The surface in question lies mainly on the C-terminal helices of glycerol-3-phosphate dehydrogenase (GpsA) from Methanothermobacter thermautotrophicus, together with the loops around them. The binder was a helical miniprotein of 109 residues. Every structure and every effect on binding described here was computed, not measured.

Target sequence: MMVTVIGAGSFGTAIAQVLSWNAEMVRLMARRSEVVENINRTRENSAYHPGVKLRDNIEATLMDGSVLEESEYVFMAVPSGNLRSIVRSMNSSLEDKKIVSCIKGIEHPGLKTMSSVIREETGSRTVFSISGPNFADELIRGMTSGITVGASTRYAREIAGLLKSPRIILDHSENVEGVEFCGILKNVYAVAMGILDGQITGENHRHSLLTLCFREMNLILNEMGYGELHDRFCGFGDFLLTSTTDKSRNRTLGLMLGKKMRLSEDSTITIESLRSIRAIRELTEGLELPVLEMVYQTMQEPENVNLYIREFQERISRPEF

Starting binder, for which no reliable binding position was predicted: SEKEKIVEEFRKRMREAEKLLEEAAETGDREQAEELIEEAWEIAEEARDYAEELGDPELEQRAWEMEYQIAYTHFEIAEWFGDKEQARKSWRIFYRAWRQIRELRRELR

This is the structural model for those sequences.
């Protein structure tokens, strides 16, 4: 089976390596020719994974829809903000493909999941998702990783066959968008944990706050009809990973906010976080979500983070009984 | 009436800007994308002027939402072509528009 991965960034390269153990050939599309040459000539993507040798059955190419003719499955690993334009540029080449989104983002202003964007642009009914606790540097090195496959059972088995490895642990949901929303929600709550870690010390407090964050995620998932996903790799597993490690860019953003450190206004992570937080708040209007509200207020007025944490603490300290 | 004509001009500008953004997102030509974005900005500014003339907070919010979308589209284009300086500029404009939308939504509630 021939597989294409669109997007040769950190995760796209990592997932291409995983797929290379089961696919006959993996084509990895990159936007820059120096990345293509680096991969094809030296078996490395040095910009993203220095010192990691890629398997010989990975062939890098530039972005070109004609390359897709031989591929049955296409994995999308581009930034969420670029997805619609990339799919449009390949339009008819994607219509008959089985498309798996690896992207953890939402499109504005329509508040659309990545799978929805792909379906709109291509008309395809075979659009799926994967998500889980998968730092790309660990995944590409063959460390144990859990992945949730969002697909109907037939296609989930095919995708599982492509991802098969002694080191890959899989679970499954037929709710493609639910798997995607888990990935979006965990990033918001990773920022929340960073903010709180920046001002609150002690392991009792940290783990109590992790519990409150996870409860809010579950309330949101339940409200949207995705409640069954809470204990999947894409749910609890990915939330725990991104909320508790220094490798999480979203937790690091939150930590800077909580410590009142200056943010780079041109940071891509800051823009993506603002998008996600606004989108989730709009989708959850009517729910009482004190953690989300604290994050939202802090992102709007970072200079007032002390006030918003204090208001949050007062709100959660009131007995509900 | 004269107010109805101004609202009609506002809506016309909004539709024109939306079409320009779609074209900018679809072209593979960096220079053409930049020209389309610049034209969209000119039209969006005209639309905002109409909304301000009317003093209609809902139309003002819609005008800021258009500027938000133009800035975000330009940021995506800049990121796609590796133009870090333009990406930074577009992000600042995006953030400003986002703040204005938030303030107007509070006033409308």
């Amino acid at each position: 089976m021939m597989v294409t991965v669109i997007g040769a960034g950190s995760f796209g390269t990592a997932i291409a390596q995983v797929l290379s153990w089961n696919a006959e050939m993996v084509r990895l599309m990159a936007r820059r020719s120096e990345v293509v040459e680096n991969i094809n000539r030296t078996r490395e993507n040095s910009a993203y994974h220095p010192g990691v040798k890629l398997r010989d059955n990975i062939e890098a190419t530039l972005m070109d829809g004609s390359v897709l003719e031989e591929s049955e499955y296409v994995f999308m690993a581009v930034p969420s903000g670029n997805l619609r334009s990339i799919v449009r540029s390949m339009n008819s080449s994607l219509e008959d493909k089985k498309i798996v989104s690896c992207i953890k983002g939402i499109e504005h202003p329509g508040l659309k999941t990545m799978s929805s964007v792909i379906r709109e642009e291509t008309g395809s009914r075979t659009v799926f998702s994967i998500s889980g606790p998968n730092f790309a540097d660990e995944l590409i090195r063959g460390m144990t990783s859990g992945i949730t496959v969002g697909a109907s059972t037939r296609y989930a088995r095919e995708i599982a066959g492509l991802l098969k490895s002694p080191r890959i642990i899989l679970d499954h949901s037929e709710n493609v968008e639910g798997v995607e929303f888990c990935g979006i929600l965990k990033n918001v709550y990773a920022v929340a944990m960073g903010i709180l870690d920046g001002q609150i010390t002690g392991e009792n407090h940290r783990h109590s706050l992790l519990t409150l964050c996870f409860r809010e995620m579950n309330l949101i998932l339940n409200e949207m009809g995705y409640g069954e996903l809470h204990d999947r790799f894409c749910g609890f597993g990915d939330f725990l990973l991104t909320s508790t490690t220094d490798k999480s860019r979203n937790r690091t953003l939150g930590l800077m906010l909580g410590k009142k450190m200056r943010l780079s206004e041109d940071s891509t992570i800051t823009i993506e976080s603002l998008r996600s937080i606004r989108a989730i708040r709009e989708l959850t209007e009517g729910l009482e979500l004190p953690v989300l509200e604290m994050v939202y207020q802090t992102m709007q007025e970072p200079e007032n983070v002390n006030l918003y944490i204090r208001e949050f603490q007062e709100r959660i300290s009131r007995p509900e009984f | 009436s004269e107010k109805e004509k101004i609202v009609e001009e506002f809506r016309k500008r909004m539709r024109e800007a939306e079409k320009l953004l779609e074209e900018a997102a679809e072209t593979g030509d960096r220079e053409q994308a930049e020209e389309l974005i610049e034209e969209a900005w000119e039209i969006a500014e005209e639309a905002r002027d109409y909304a301000e003339e009317l003093g209609d907070p809902e139309l003002e919010q819609r005008a800021w939402e258009m500027e938000y979308q133009i800035a975000y589209t330009h940021f995506e284009i800049a990121e796609w072509f590796g133009d870090k300086e333009q990406a930074r500029k577009s992000w600042r404009i995006f953030y400003r528009a986002w703040r204005q939308i938030r303030e107007l939504r509070r006033e409308l509630r």

## Candidate 1: positions 61, 69 and 105

Changing the binder's glutamine 61 to arginine, glutamine 69 to arginine and arginine 105 to glutamate left predicted binding as poor as at the start. Neither design docked convincingly, so there were no contacts to interpret, and the starting design stayed.

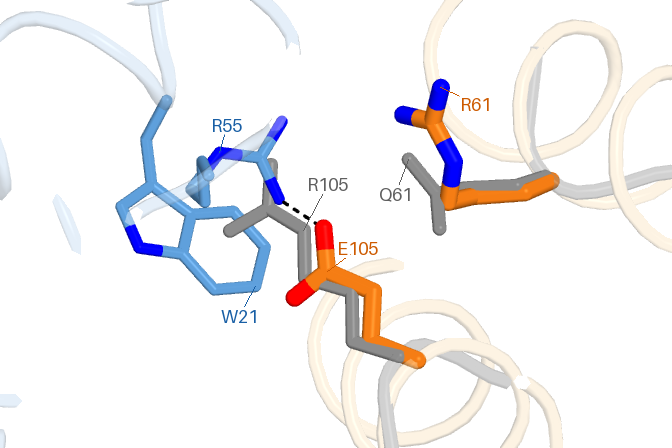
Arginine 105 to glutamate and glutamine 61 to arginine, with the old binder overlaid on the new pose, old side chains gray, new ones orange, and target Trp21 and Arg55 blue. Each close-up shows one of several predicted models, with close polar atoms joined by dashes; the description keeps to bonds found in a majority of the models.

## Candidate 2: positions 58, 68, 69 and 105

Against the start, glutamate 58 to lysine, tyrosine 68 to glutamate, glutamine 69 to glutamate and arginine 105 to glutamate won by a wide margin in predicted binding. A defined pose appeared, with binder Glu68, Glu69 and Glu105 forming salt bridges to target Arg278, Arg275 and Arg281, respectively. Glu69 also rested against target Pro109, while Lys58 had no steady partner.

Matching a row of arginines with carboxylates probably anchored the binder, though no single replacement could be credited. All four were carried forward.

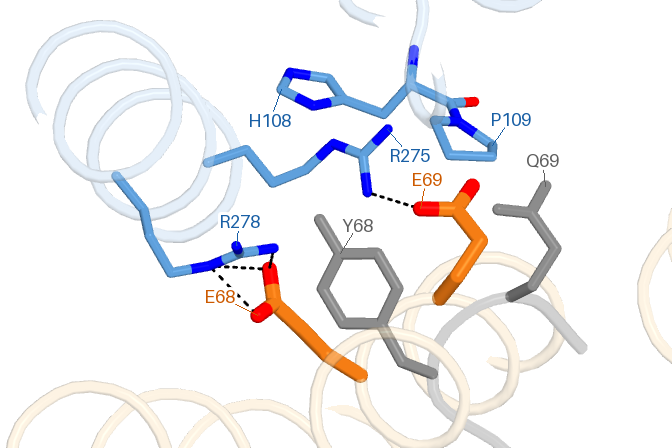
Glutamine 69 and tyrosine 68 to glutamate, beside target His108, Pro109, Arg275 and Arg278.

## Candidate 3: positions 26 and 94

The variant with glutamate 26 to tryptophan and phenylalanine 94 to leucine was expected to bind far less avidly than the best design so far. Glu26 had paired with target Arg88, and Phe94 had lain against target Ile271, Leu274 and Arg275. No dependable pose remained, and either the lost charge pair or the lost ring could have been responsible.

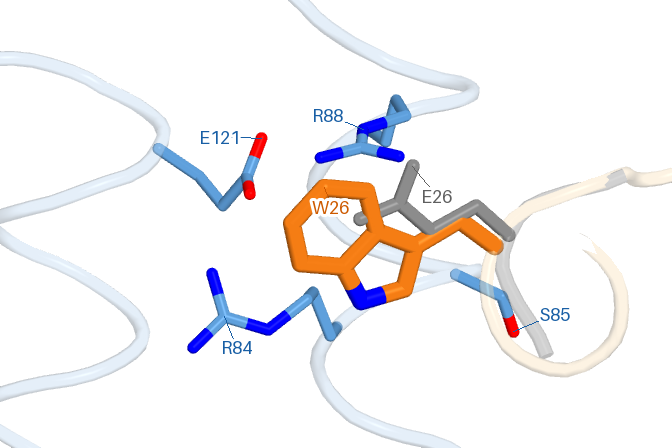
Glutamate 26 to tryptophan, overlaid near target Arg84, Ser85, Arg88 and Glu121.

## Candidate 4: positions 80 and 88

Tryptophan 80 to tyrosine with arginine 88 to asparagine was computed to be worse than the best design so far. Trp80 had leaned on target Arg31, and Tyr80 hydrogen-bonded to the backbone there and at Arg32. However, binder position 88 exchanged a salt bridge with target Asp266 for a glancing contact with Ser267. That loss may have outweighed the gain, but contacts also shifted elsewhere.

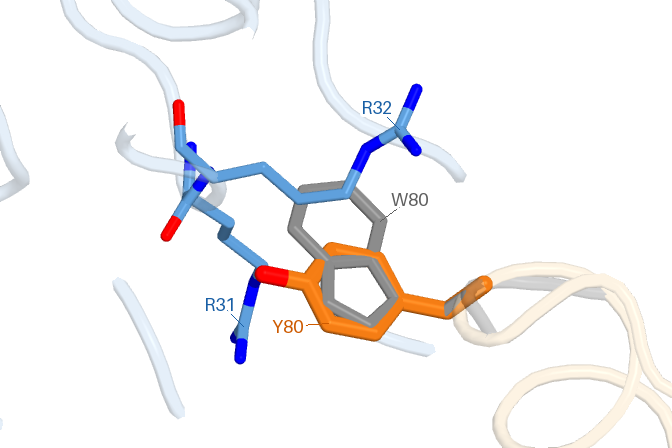
Tryptophan 80 to tyrosine, overlaid near target Arg31 and Arg32.

## Candidate 5: positions 18 and 61

Glutamate 18 to arginine with glutamine 61 to arginine was slightly favorable for predicted binding. Neither position had held a steady contact before. Arg61 now formed a salt bridge with target Glu282, while Arg18 only brushed target Pro109. The new charge pair seemed the likelier contributor, and both replacements were kept.

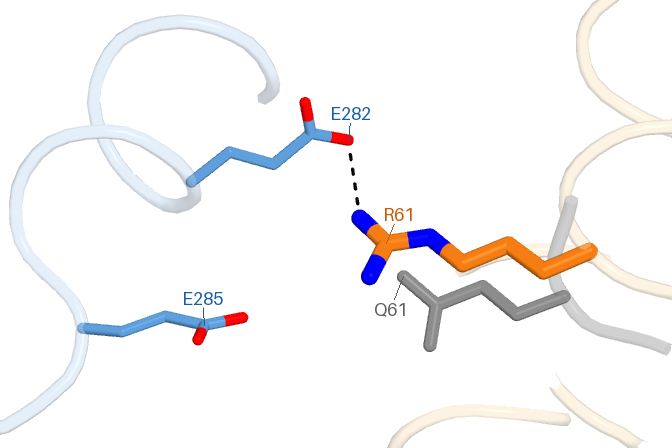
Glutamine 61 to arginine, beside target Glu282 and Glu285.

## Candidate 6: positions 68 and 108

Glutamate 68 to tyrosine and leucine 108 to alanine gave a much poorer predicted binder than the best design so far. The model could no longer place it reliably. Binder Leu108 had had no steady target contact, so suspicion fell on removing the carboxylate that faced target Arg278.

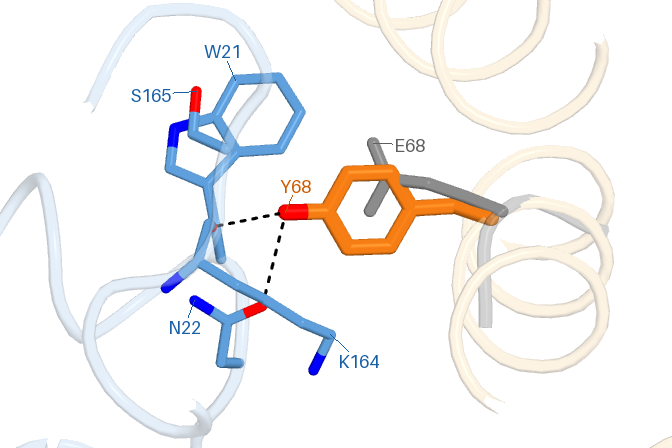
Glutamate 68 to tyrosine, overlaid near target Trp21, Asn22, Lys164 and Ser165.

## Candidate 7: positions 68 and 108

Against the best design so far, glutamate 68 to histidine with leucine 108 to tyrosine lost heavily on predicted binding. Docking again became uncertain. Histidine can form hydrogen bonds, but it offers no negative charge to target Arg278, which may explain the result.

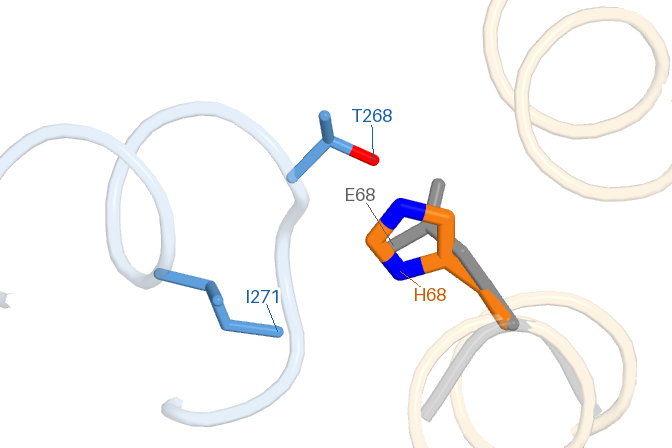
Glutamate 68 to histidine, overlaid near target Thr268 and Ile271.

## Candidate 8: positions 61, 91, 94 and 98

The variant combining arginine 61 to asparagine, tryptophan 91 to serine, phenylalanine 94 to valine and tryptophan 98 to methionine was predicted to bind far more weakly. The aromatic residues, all on the binder's fourth helix, had covered a largely nonpolar stretch: Trp91 on target Leu263 and Ile271, Phe94 on Ile271 and Leu274, and Trp98 on Leu274, Tyr296 and Met299. The pose dissolved, plausibly because smaller side chains could not fill that space, although Arg61's salt bridge went too.

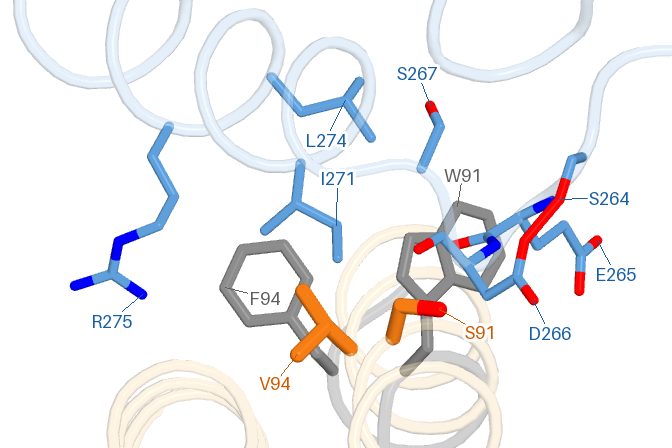
Tryptophan 91 to serine and phenylalanine 94 to valine, with target residues including Glu265, Ile271, Leu274 and Arg275.

## Candidate 9: positions 68 and 105

Glutamate 68 to tyrosine with glutamate 105 to arginine was computed to be far worse than the best design so far. These reversions removed the acidic partners of target Arg278 and Arg281 and left no credible pose, consistent with a need for negative charge along that helix.

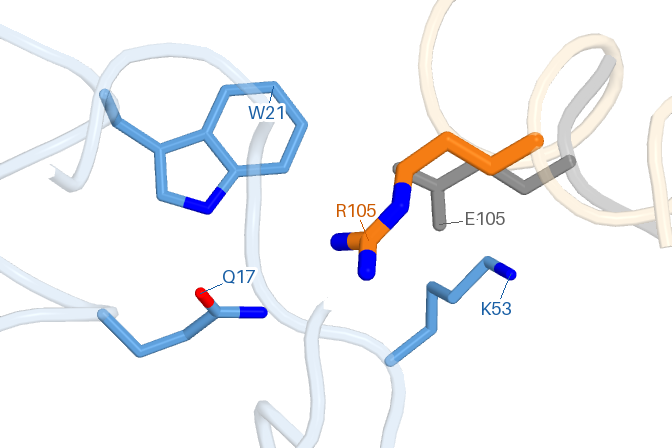
Glutamate 105 to arginine, overlaid near target Gln17, Trp21 and Lys53.

## Candidate 10: positions 68 and 79

Glutamate 68 to glutamine with glutamate 79 to lysine was strongly unfavorable for predicted binding. The binder had no settled position. Glu79 had only grazed target Asp266 and Thr268, whereas Glu68 had bridged to Arg278. Glutamine keeps glutamate's shape without its charge, so charge at 68 was the likelier issue.

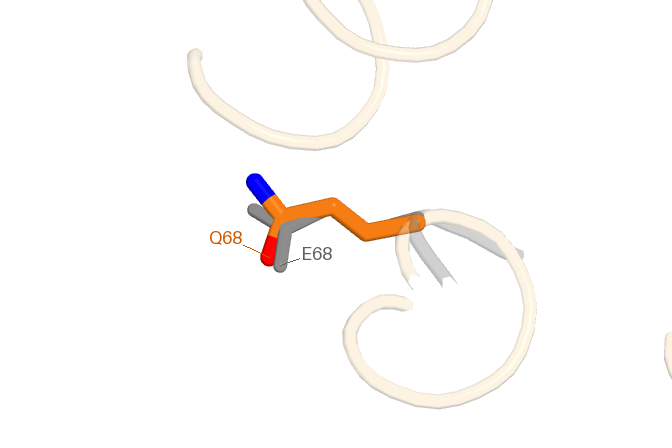
Glutamate 68 to glutamine in overlay, with no target residue near enough to draw.

## Candidate 11: positions 79, 85, 103 and 108

Glutamate 79 to lysine, glutamate 85 to arginine, glutamate 103 to lysine and leucine 108 to tyrosine made a slightly better predicted binder. Lys79 hydrogen-bonded to the backbone of target Asp266, in an acidic loop that should suit a cation. Position 103 gave up its hydrogen bond to target Gln300, and Arg85 and Tyr108 found no steady partners. Elsewhere, binder Glu26 lost its bridge to target Arg88.

All four replacements were carried forward. The tolerance of Lys79 and Tyr108 here further implicated the loss of Glu68 in candidates 7 and 10.

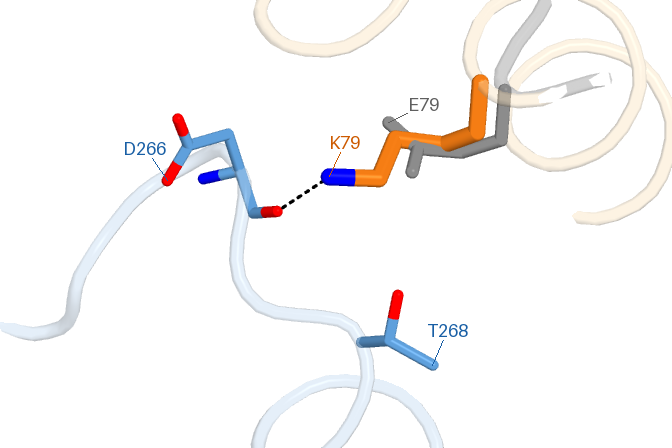
Glutamate 79 to lysine, beside target Asp266 and Thr268.

## Candidate 12: position 65

Against the best design so far, glutamate 65 to tyrosine roughly tied on predicted binding. Glu65 had sat near the like charge of target Glu282; tyrosine hydrogen-bonded to that residue and lay against Arg278. Meanwhile binder Arg61 switched from target Glu282 to Glu285. The contacts did not explain why this apparently better fit gained nothing, and the replacement was not kept.

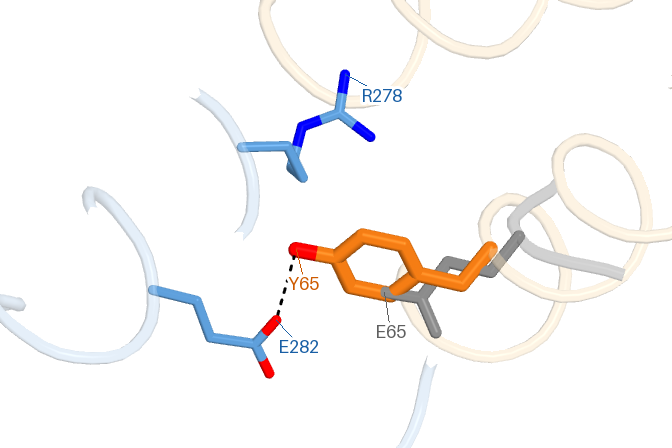
Glutamate 65 to tyrosine, beside target Arg278 and Glu282.

## Candidate 13: position 65

The glutamate 65 to tryptophan variant was expected to bind more avidly than the best design so far. Like tyrosine, tryptophan removed the charge repulsion and met target Arg278 and Glu282, but it also reached target His108, Pro109 and Leu111. Binder Met66 joined it against Pro109. Since tyrosine had only tied, the gain probably came from the larger ring spanning helix and loop. Trp65 was retained.

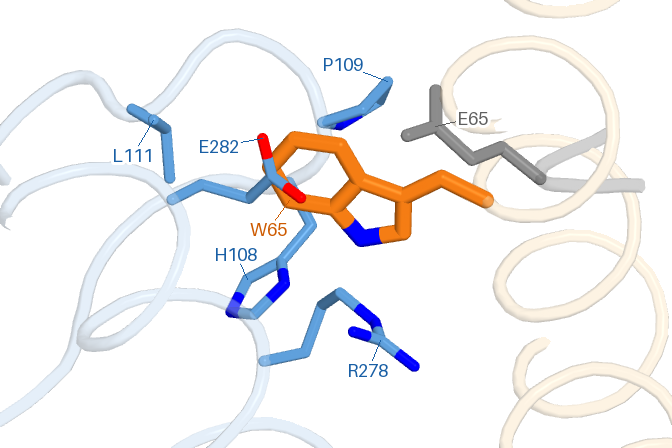
Glutamate 65 to tryptophan, among target His108, Pro109, Leu111, Arg278 and Glu282.

## Candidate 14: positions 65 and 69

Tryptophan 65 to glutamate with glutamate 69 to tyrosine was computed to be far worse than the best design so far. No trustworthy pose survived. Candidate 11 had docked with Glu65 and differed only at position 69, so the loss of docking traced to Tyr69, presumably because it could not replace the salt bridge to target Arg275.

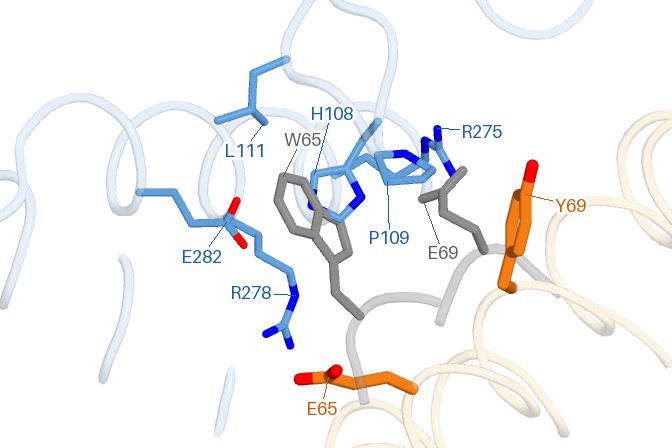
Tryptophan 65 to glutamate and glutamate 69 to tyrosine, with target His108, Pro109, Leu111, Arg275, Arg278 and Glu282.

## Candidate 15: positions 61 and 80

Arginine 61 to tyrosine with tryptophan 80 to glutamate was unfavorable for predicted binding. Position 61 traded a salt bridge with target Glu285 for a hydrogen bond to Glu282. Glu80 paired with target Arg31 but lacked the ring that had rested on Arg32. Binder Trp65 and Met66 also lost some contact with the target's Pro109 loop, so the new polar interactions may not have repaid the lost packing.

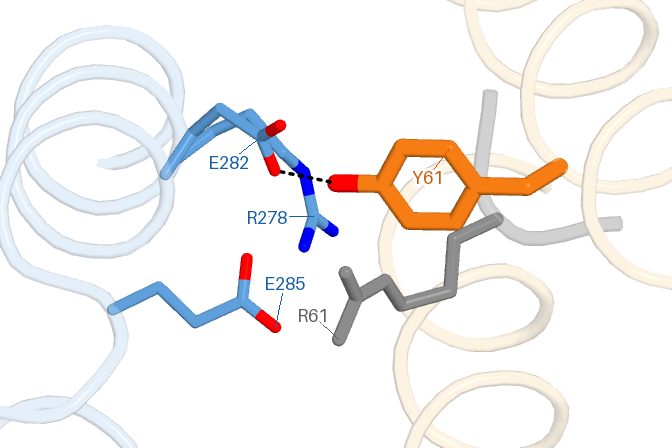
Arginine 61 to tyrosine, beside target Arg278, Glu282 and Glu285.

## Candidate 16: positions 65 and 76

Tryptophan 65 to methionine and glutamate 76 to glutamine yielded a far poorer predicted binder. Neutralizing Glu76 might have eased its repulsion with target Glu272, but the binder adopted another pose, with Gln76 skimming target Arg157 and Ala160 and Met65 lacking a steady partner. Losing the broad indole was a plausible cause, though not an isolated one.

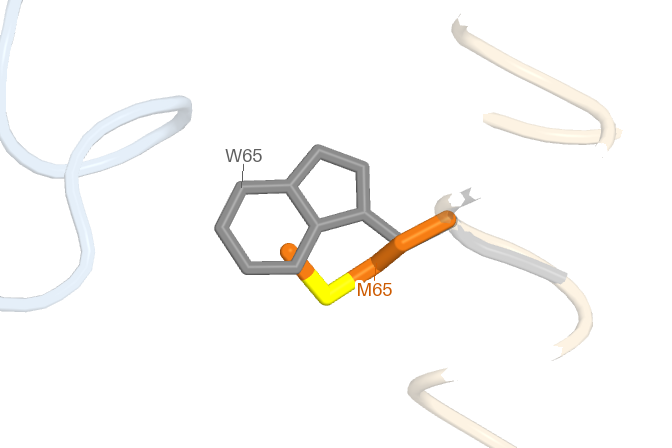
Tryptophan 65 to methionine in overlay, with no target residue within drawing range.

## Candidate 17: positions 65, 73 and 76

Against the best design so far, tryptophan 65 to arginine, threonine 73 to methionine and glutamate 76 to glutamine lost badly on predicted binding. The binder again moved. Arg65 hydrogen-bonded to target Asn22 and the Trp21 backbone, near the like charge of Lys164, while Met73 and Gln76 lightly touched target Arg157. Both displaced candidates lacked Trp65 and carried Gln76; since earlier designs had held the site without Trp65, Gln76 was also suspect.

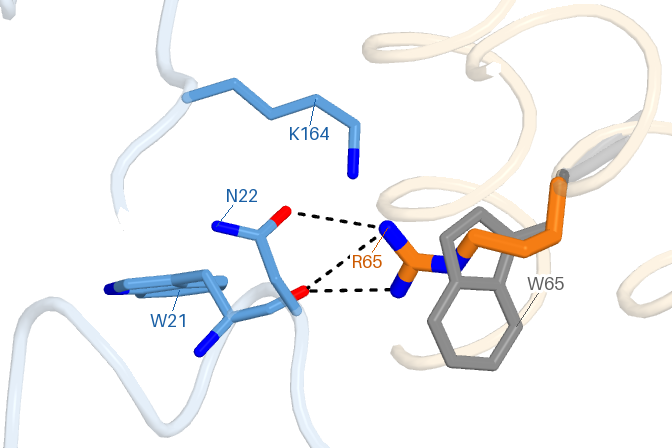
Tryptophan 65 to arginine, overlaid near target Trp21, Asn22 and Lys164.

## Candidate 18: positions 92 and 106

The variant with arginine 92 to lysine and arginine 106 to leucine was expected to bind about as well as the best design so far. Lysine preserved the salt bridge to target Glu265, suggesting that either cation would serve, and position 106 made no steady contact in either form. Neither replacement was adopted.

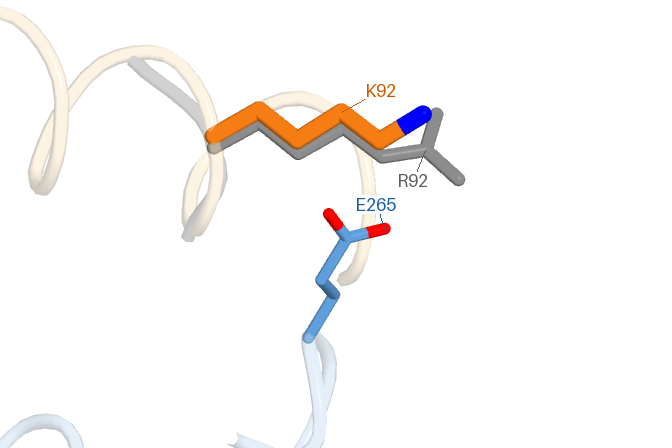
Arginine 92 to lysine, beside target Glu265.

## The final design and the target's preferences

Candidate 13 was the best overall, carrying Trp65 along with the replacements from candidates 2, 5 and 11. It was predicted to bind far better than the start, with moderate confidence in the interface.

Final sequence: SEKEKIVEEFRKRMREARKLLEEAAETGDREQAEELIEEAWEIAEEARDYAEELGDPKLERRAWWMEEEIAYTHFEIAKWFGDKRQARKSWRIFYRAWRQIRKLEREYR

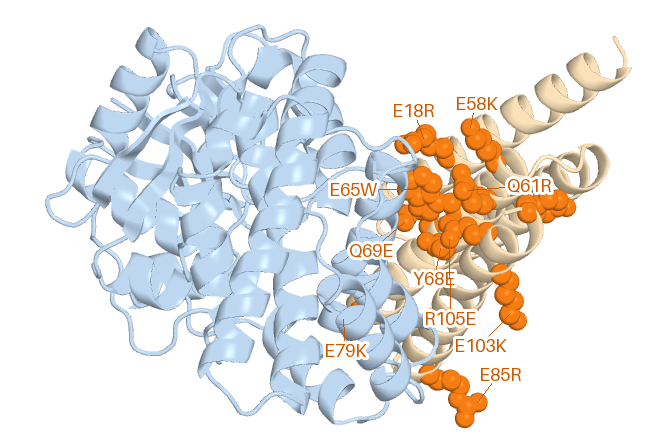
The whole final complex, with the target pale blue, the binder pale orange and side chains that differ from the start as orange spheres.

The predictions favored glutamates at binder positions 68, 69 and 105, facing target Arg278, Arg275 and Arg281, with the firmest evidence at 68 and 69. They also favored tryptophan at 65, reaching from that helix to the target's Pro109 loop. Large aromatics at 91, 94 and 98 covered the nonpolar stretch around target Ile271, Leu274 and Tyr296, although their individual contributions were never separated. At the rim, cations at 61, 79, 88 and 92 suited the acidic patches around target Glu282, Glu285, Glu265 and Asp266, on more modest evidence.

The changes to avoid, by these predictions, were removing the central carboxylates and shrinking the interface aromatics. Replacing binder Glu76 or Trp80 also deserved caution, since every combination that did so fared worse.